# Side-chain swaps in a minibinder against a CdiA-CT RNase A domain

The target is a bacterial CdiA-CT RNase A domain-containing protein.

Target sequence: MRNLNGTPTATEEGVLAFGSLPLWFIGGNAGATQAEAGTKLLEQTGQVTKGGIQLTKKTFGHTFTTHGDDMTNFLINRAKGSGMAQGQFLNNQKAAQFILDNVGKTANGAVNIPIPKGFPARVIMPDGIFKAATHIRLVPSGGGVKTAYPLIP

Starting minibinder: QKYRIFYNLRKPNPSLEDKIESIKEFDGDELDVEKLSDEQINKLYEGMMAWFREKFGDNEEAINAFLEQ

Computed backbone of the complex, before any changes:
């Protein structure tokens, strides 16, 4: 499966192509997409050049490496092992936008901010049950957050 | 060692302290490990290591890149 640069193919019918991300190899930096492993790395790093928000640790701390939309099995195990519910974002770009829109509310420390119904976020209970999150907690650091995660206070 | 998680993926019998430090290395003090029993710490550690093995296999370069970002 040739990466998105798509060379030899039959061409246009969309099936194609995707491949994954290159550049770092794959894609984070293209609007394109690539082999499975590279695609995961791209999504995980948030190297999204399709006009998306850069998910850097300077701005977001460990928000997305811990609570990101690709961390399901990690968080299931963490909830089970810790006995504590674990929040997960189901769409990293929407989460990043929400955090940036609301980080000003952290001027006096961490806050729990209500989210609209249907926001792509959930809480994973220690027994493995998924519940809809009702809030996102922002824990400030510098000009961003050191972490943020969905919760049910 | 700056990335204890990486070191411990290849260590056959990490101590409880090694496990705690690996959990803290991943996400700081977000989990209050002092309130967890040894059994809970072991379970967390094993889940975390299993996740790293499943996601990255034996690809040390990918593990390092993930931890460096």

All structures and effects described here are computed predictions, plausible but untested by experiment.

## Lysine 43 to valine

Swapping lysine 43 to valine, in the binder's third helix, leaves predicted binding about the same. Either side chain rests against the target's Gly81, so this contact seems to need neither lysine's length nor its charge. The starting design remains the template, the best design so far, on which the next mutant is built.

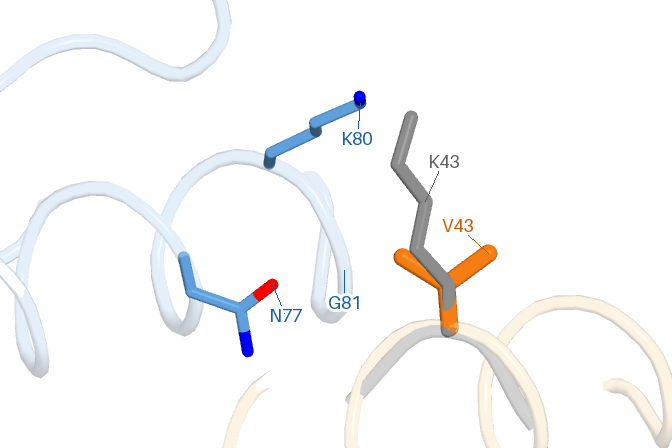
Lysine 43 (gray) to valine (orange), with target residues Asn77, Lys80 and Gly81 in blue. The close-ups each come from a single predicted structure, whose polar contacts are dashed; the description keeps to bonds found in a majority of the models.

## Glutamine 40 to glutamate, methionine 48 to aspartate, tryptophan 51 to glutamine

This triple mutant of helix 3 is predicted to bind far more weakly. In the template, Gln40 hydrogen-bonds to the backbone of target Ser82, Met48 lies against target Phe74, and Trp51 covers target Met71, Asn73 and Phe74. The mutant cannot be placed reliably. Polar groups probably suit that largely greasy patch poorly, though the three effects cannot be separated.

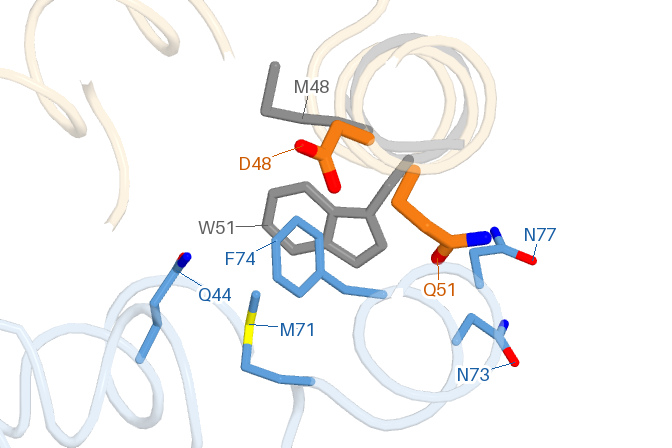
Tryptophan 51 to glutamine and methionine 48 to aspartate, overlaid on the template's pose near target Met71, Asn73 and Phe74.

## Phenylalanine 26 to tyrosine, lysine 43 to leucine, phenylalanine 66 to arginine

Together these swaps are predicted to boost binding. In helix 2, Tyr26 keeps its ring against target Thr65 and Phe74, loses touch with Thr66, and adds a hydrogen bond to the Thr65 backbone. Arg66, in helix 4, also bonds to that backbone while retaining phenylalanine's contact with Thr65. Leu43 still meets target Gly81, and binder Asp27 leaves target His62. The new hydrogen bonds may explain the gain, but no swap is isolated. All three enter the template.

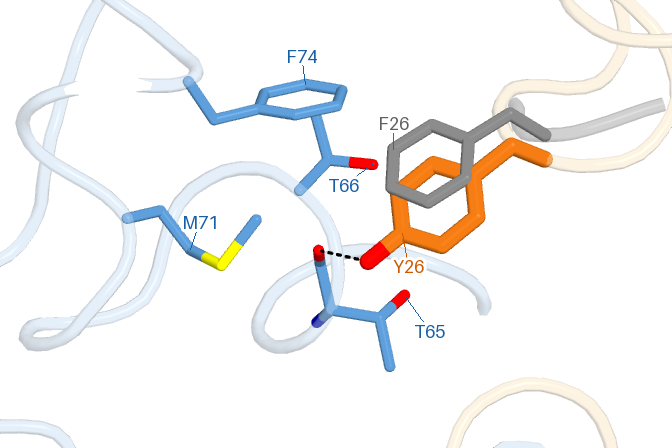
Phenylalanine 26 to tyrosine, with target Thr65, Thr66, Met71 and Phe74.

## Leucine 31 to methionine

Methionine at this binder loop position is predicted to diminish binding sharply. Like leucine, it leans on target Arg78, and it also reaches Ser82. Binder Asp27 and Trp51 gain packing against target Arg78 and Asn73, respectively. These added contacts do not explain the loss, and Leu31 stays.

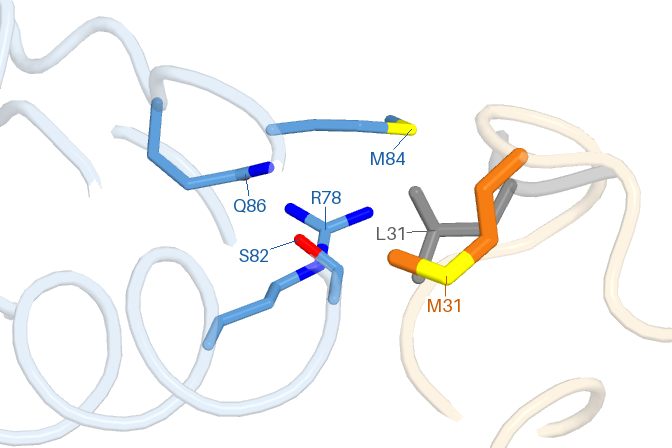
Leucine 31 to methionine, with target Arg78, Ser82, Met84 and Gln86.

## Leucine 44 to arginine

With arginine here in helix 3, the design is predicted to bind much more weakly. Leu44 nestles against target Arg78, Gly81 and Ser82, whereas the mutant has no dependable docked position. A long, positive side chain is plausibly both crowded and repelled beside Arg78. The template is unchanged.

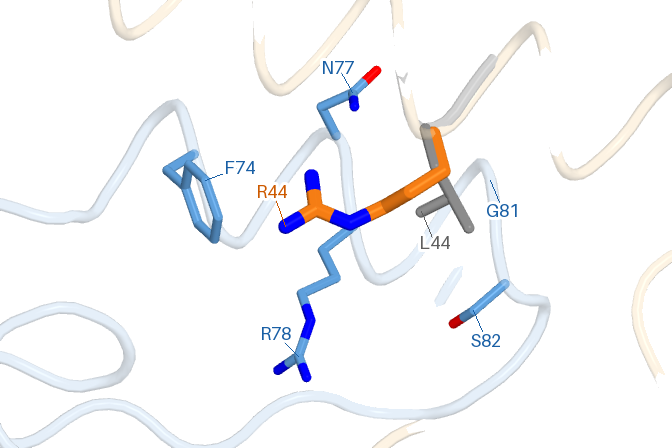
Leucine 44 to arginine, superimposed on the template's pose beside target Arg78, Gly81 and Ser82.

## Arginine 66 to phenylalanine

Restoring phenylalanine gives a mutant that is predicted to bind more tightly. Arginine's hydrogen bond to target Thr65 goes, but the ring touches both Thr65 and Met71, suggesting that nonpolar contact is worth more here. The binder also shifts: Asp27 regains target His62, the Leu67 backbone hydrogen-bonds to target Lys57, and Lys55 loses its salt bridge to target Asp70. This becomes the template, with Tyr26 and Leu43 retained.

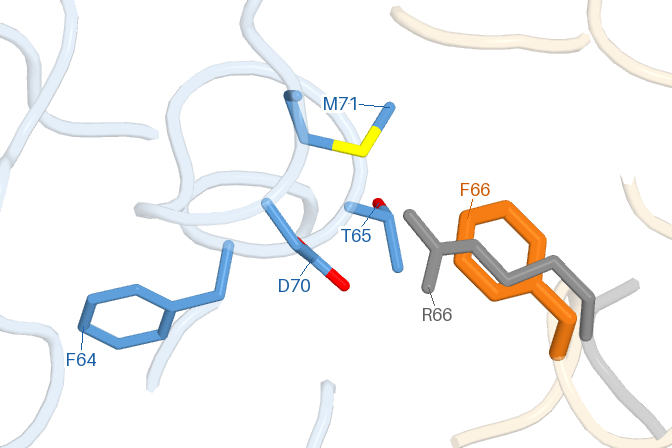
Arginine 66 to phenylalanine, with target Phe64, Thr65, Asp70 and Met71.

## Leucine 31 to glutamine, phenylalanine 66 to tyrosine, leucine 67 to glutamate

This combination is predicted to diminish binding greatly and is dropped. In the template, Leu31 meets target Arg78, Phe66 meets target Thr65 and Met71, and the Leu67 backbone bonds to target Lys57. The mutant's placement is uncertain. Each swap adds polarity, which could disturb the interface or the binder's own fold, but none can be singled out.

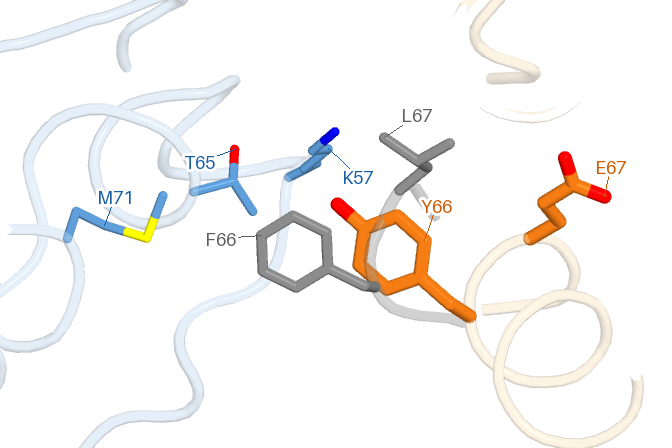
Phenylalanine 66 to tyrosine and leucine 67 to glutamate, laid onto the template's pose near target Lys57, Thr65 and Met71.

## Aspartate 27 to glutamate

Lengthened by one carbon at this loop residue, the binder is predicted to bind far more weakly. Asp27 touches target His62 and forms a salt bridge with Arg78. Glutamate keeps the bridge but lies along Arg78 instead of His62, and the binder moves, bringing Leu31 to target Met84. Charge alone seems insufficient, and reach probably matters too. Asp27 stays.

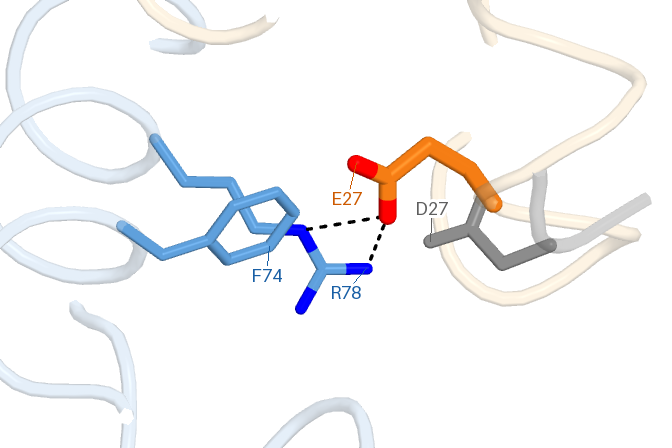
Aspartate 27 to glutamate near target Phe74 and Arg78, with the old binder overlaid on the new pose.

## Glycine 47 to serine, lysine 55 to arginine

These helix 3 swaps are predicted to diminish binding substantially. Ser47, like glycine, only grazes target Asn77. Arg55 turns a marginal contact with target Asp70 into a salt bridge, but the binder shifts and Asp27 loses target His62. Either swap could be responsible, and the new bridge apparently cannot compensate. Neither is kept.

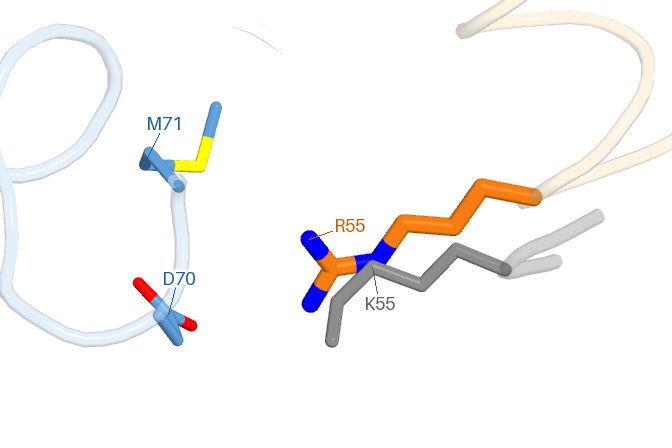
Lysine 55 to arginine, with target Asp70 and Met71.

## Aspartate 27 to phenylalanine, glutamine 40 to glutamate, tryptophan 51 to glutamate

The resulting mutant is predicted to bind much more weakly and is set aside. It removes the acid paired with target Arg78, the amide bonded to target Ser82, and the ring covering target Met71 and Phe74. No trustworthy arrangement of the complex emerges, and any of these losses could contribute.

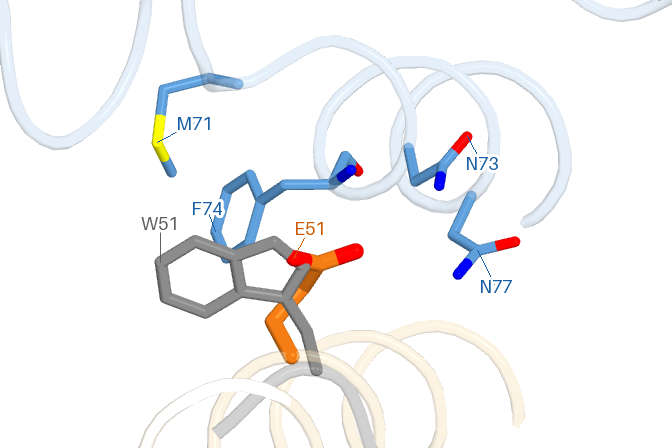
Tryptophan 51 to glutamate, overlaid on the template's pose near target Met71, Asn73 and Phe74.

## Glutamine 40 to tyrosine

Tyrosine at position 40 is predicted to diminish binding severely. The template's Gln40 sits against target Gly81 and hydrogen-bonds to the Ser82 backbone, at the end of a target helix. The mutant finds no clear seat, perhaps because a rigid ring cannot reproduce the flexible amide's geometry. Glutamine is retained.

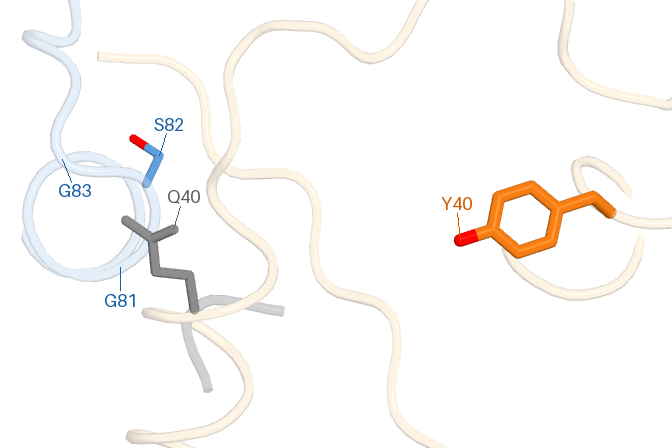
Glutamine 40 to tyrosine, laid onto the template's pose beside target Gly81, Ser82 and Gly83.

## Aspartate 27 to alanine

Trimmed to alanine at position 27, the design is predicted to bind far more weakly. Its position on the target becomes uncertain. A methyl group cannot pair with target Arg78 and may fall short of His62. Taken with the glutamate mutant, this suggests that both aspartate's charge and its length matter, and the template keeps it.

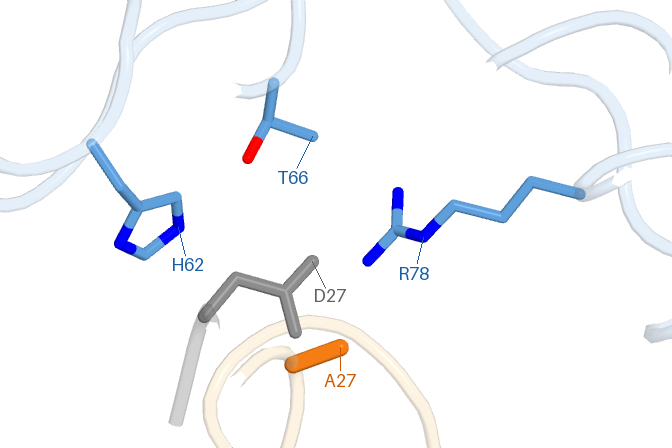
Aspartate 27 to alanine, superimposed on the template's pose near target His62, Thr66 and Arg78.

## Glutamine 40 to glutamate

Made alone, this swap is predicted to diminish binding greatly, and it is discarded. The modelled complex is unreliable. Glutamate has nearly glutamine's shape but lacks its hydrogen-bond donor, so the template's bond to target Ser82 probably depends on donating to a backbone carbonyl. An acid is also generally unfavorable at a helix's C-terminal end. Both earlier mutants containing Glu40 could therefore have suffered from this swap alone.

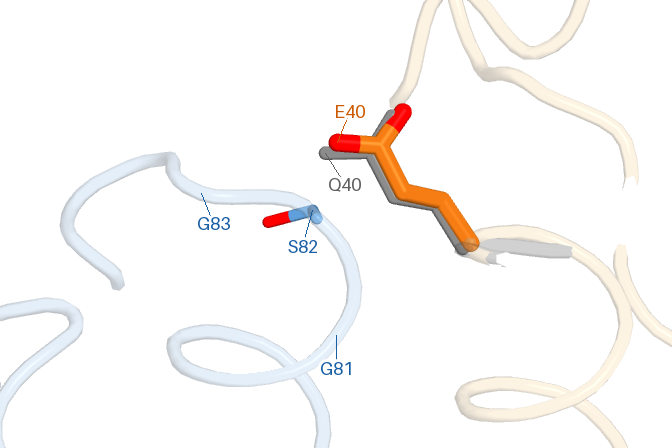
Glutamine 40 to glutamate, overlaid on the template's pose beside target Gly81, Ser82 and Gly83.

## Aspartate 27 to threonine, glutamate 68 to phenylalanine

This double mutant is predicted to bind much more weakly. Thr27 touches target Arg78 but loses the salt bridge and the His62 contact, while position 68, in helix 4, makes no lasting target contact before or after. The binder shifts, and Glu30, Leu31 and Gln40 gain interactions with target Thr147, Ser82 and Gly81, respectively. Losing aspartate is the likelier cause, given the single swaps there. Neither change is carried forward.

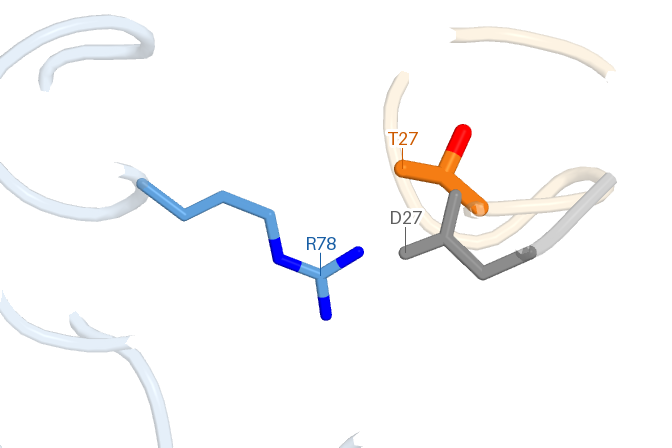
Aspartate 27 to threonine beside target Arg78, with the old binder laid onto the new pose.

## Tyrosine 26 to leucine, glutamate 30 to leucine

Leucines at both positions are predicted to diminish binding sharply, so the template stands. Tyr26 bonds to the backbone of target Thr65 and fits against Thr65, Thr66 and Phe74. Glu30, in the binder's loop, hydrogen-bonds to target His62, His67 and Thr147 and pairs with Arg78. Leucine side chains can supply none of these polar links, which may be why the mutant cannot be docked convincingly.

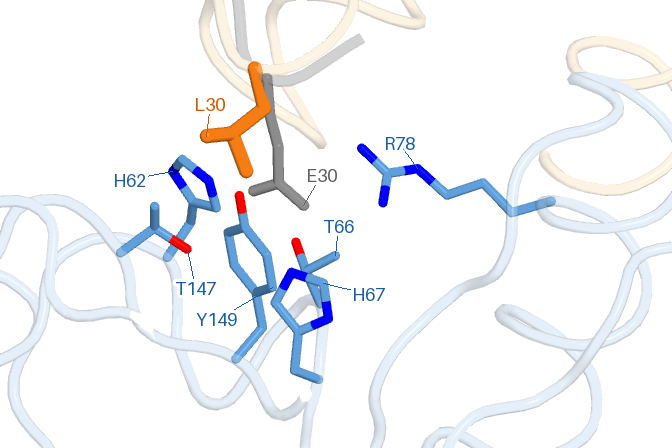
Glutamate 30 to leucine, overlaid on the template's pose among target His62, His67, Arg78, Thr147 and Tyr149.

## Leucine 43 to lysine, leucine 44 to serine

With these neighboring swaps, the design is predicted to bind more tightly. Lys43 touches target Gly81 as leucine did. Ser44 trades leucine's packing against target Arg78, Gly81 and Ser82 for a hydrogen bond to the Ser82 backbone. The binder resettles: the Gly47 backbone bonds to target Asn77, Gln40 rests against Ser82, and Glu30 gains packing with target Thr147 while losing its salt bridge to Arg78. A small polar residue may let helix 3 sit better, though serine is never tested alone. Both swaps are kept.

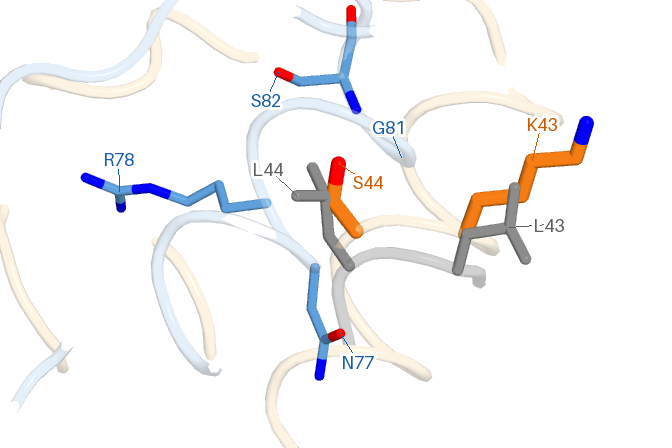
Leucine 44 to serine and leucine 43 to lysine, with target Asn77, Arg78, Gly81 and Ser82.

## The final design

That last mutant is the best of the run: QKYRIFYNLRKPNPSLEDKIESIKEYDGDELDVEKLSDEQINKSYEGMMAWFREKFGDNEEAINAFLEQ

It is predicted to bind far more tightly than the starting design, with a confidently modelled interface. Because positions 43 and 66 revert, the only net swaps are phenylalanine 26 to tyrosine and leucine 44 to serine.

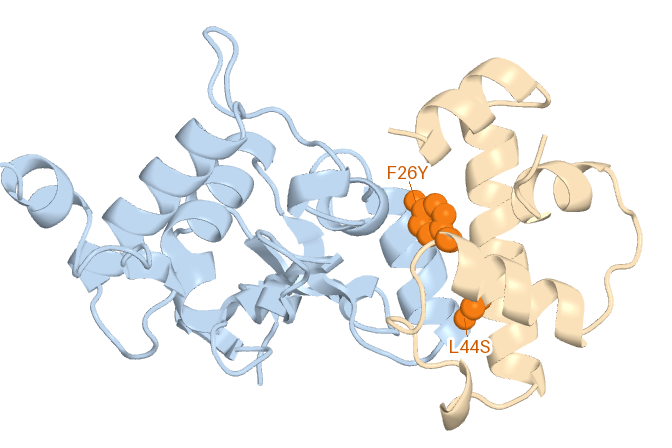
The final complex, with the target pale blue, the binder pale orange and side chains that differ from the start as orange spheres.

## What this target wants from a binder

The predictions favor precisely sized polar groups around the target's Arg78 and Ser82. The clearest cases are binder Asp27, a short acid that pairs with Arg78 while touching His62, and binder Gln40, a neutral amide that bonds to the Ser82 backbone. They also favor leucine at 31 and, alongside Lys43, serine at 44. Position 43 itself appears tolerant.

Across target Thr65, Met71 and Phe74, the favored design presents aromatic and nonpolar side chains: Tyr26 with its added hydrogen bond, Met48, Trp51, and phenylalanine rather than arginine at 66. Binder Glu30 ties into target His67, Thr147 and Tyr149. The evidence for positions 26, 30, 48 and 51 is less direct, since they change only in combination.

The predictions argue against lengthening or neutralizing Asp27, placing an acid or a ring at 40, and using methionine at 31 or arginine at 44. Extra contacts are a poor guide by themselves, since several mutants gain them and are still predicted to bind far more weakly.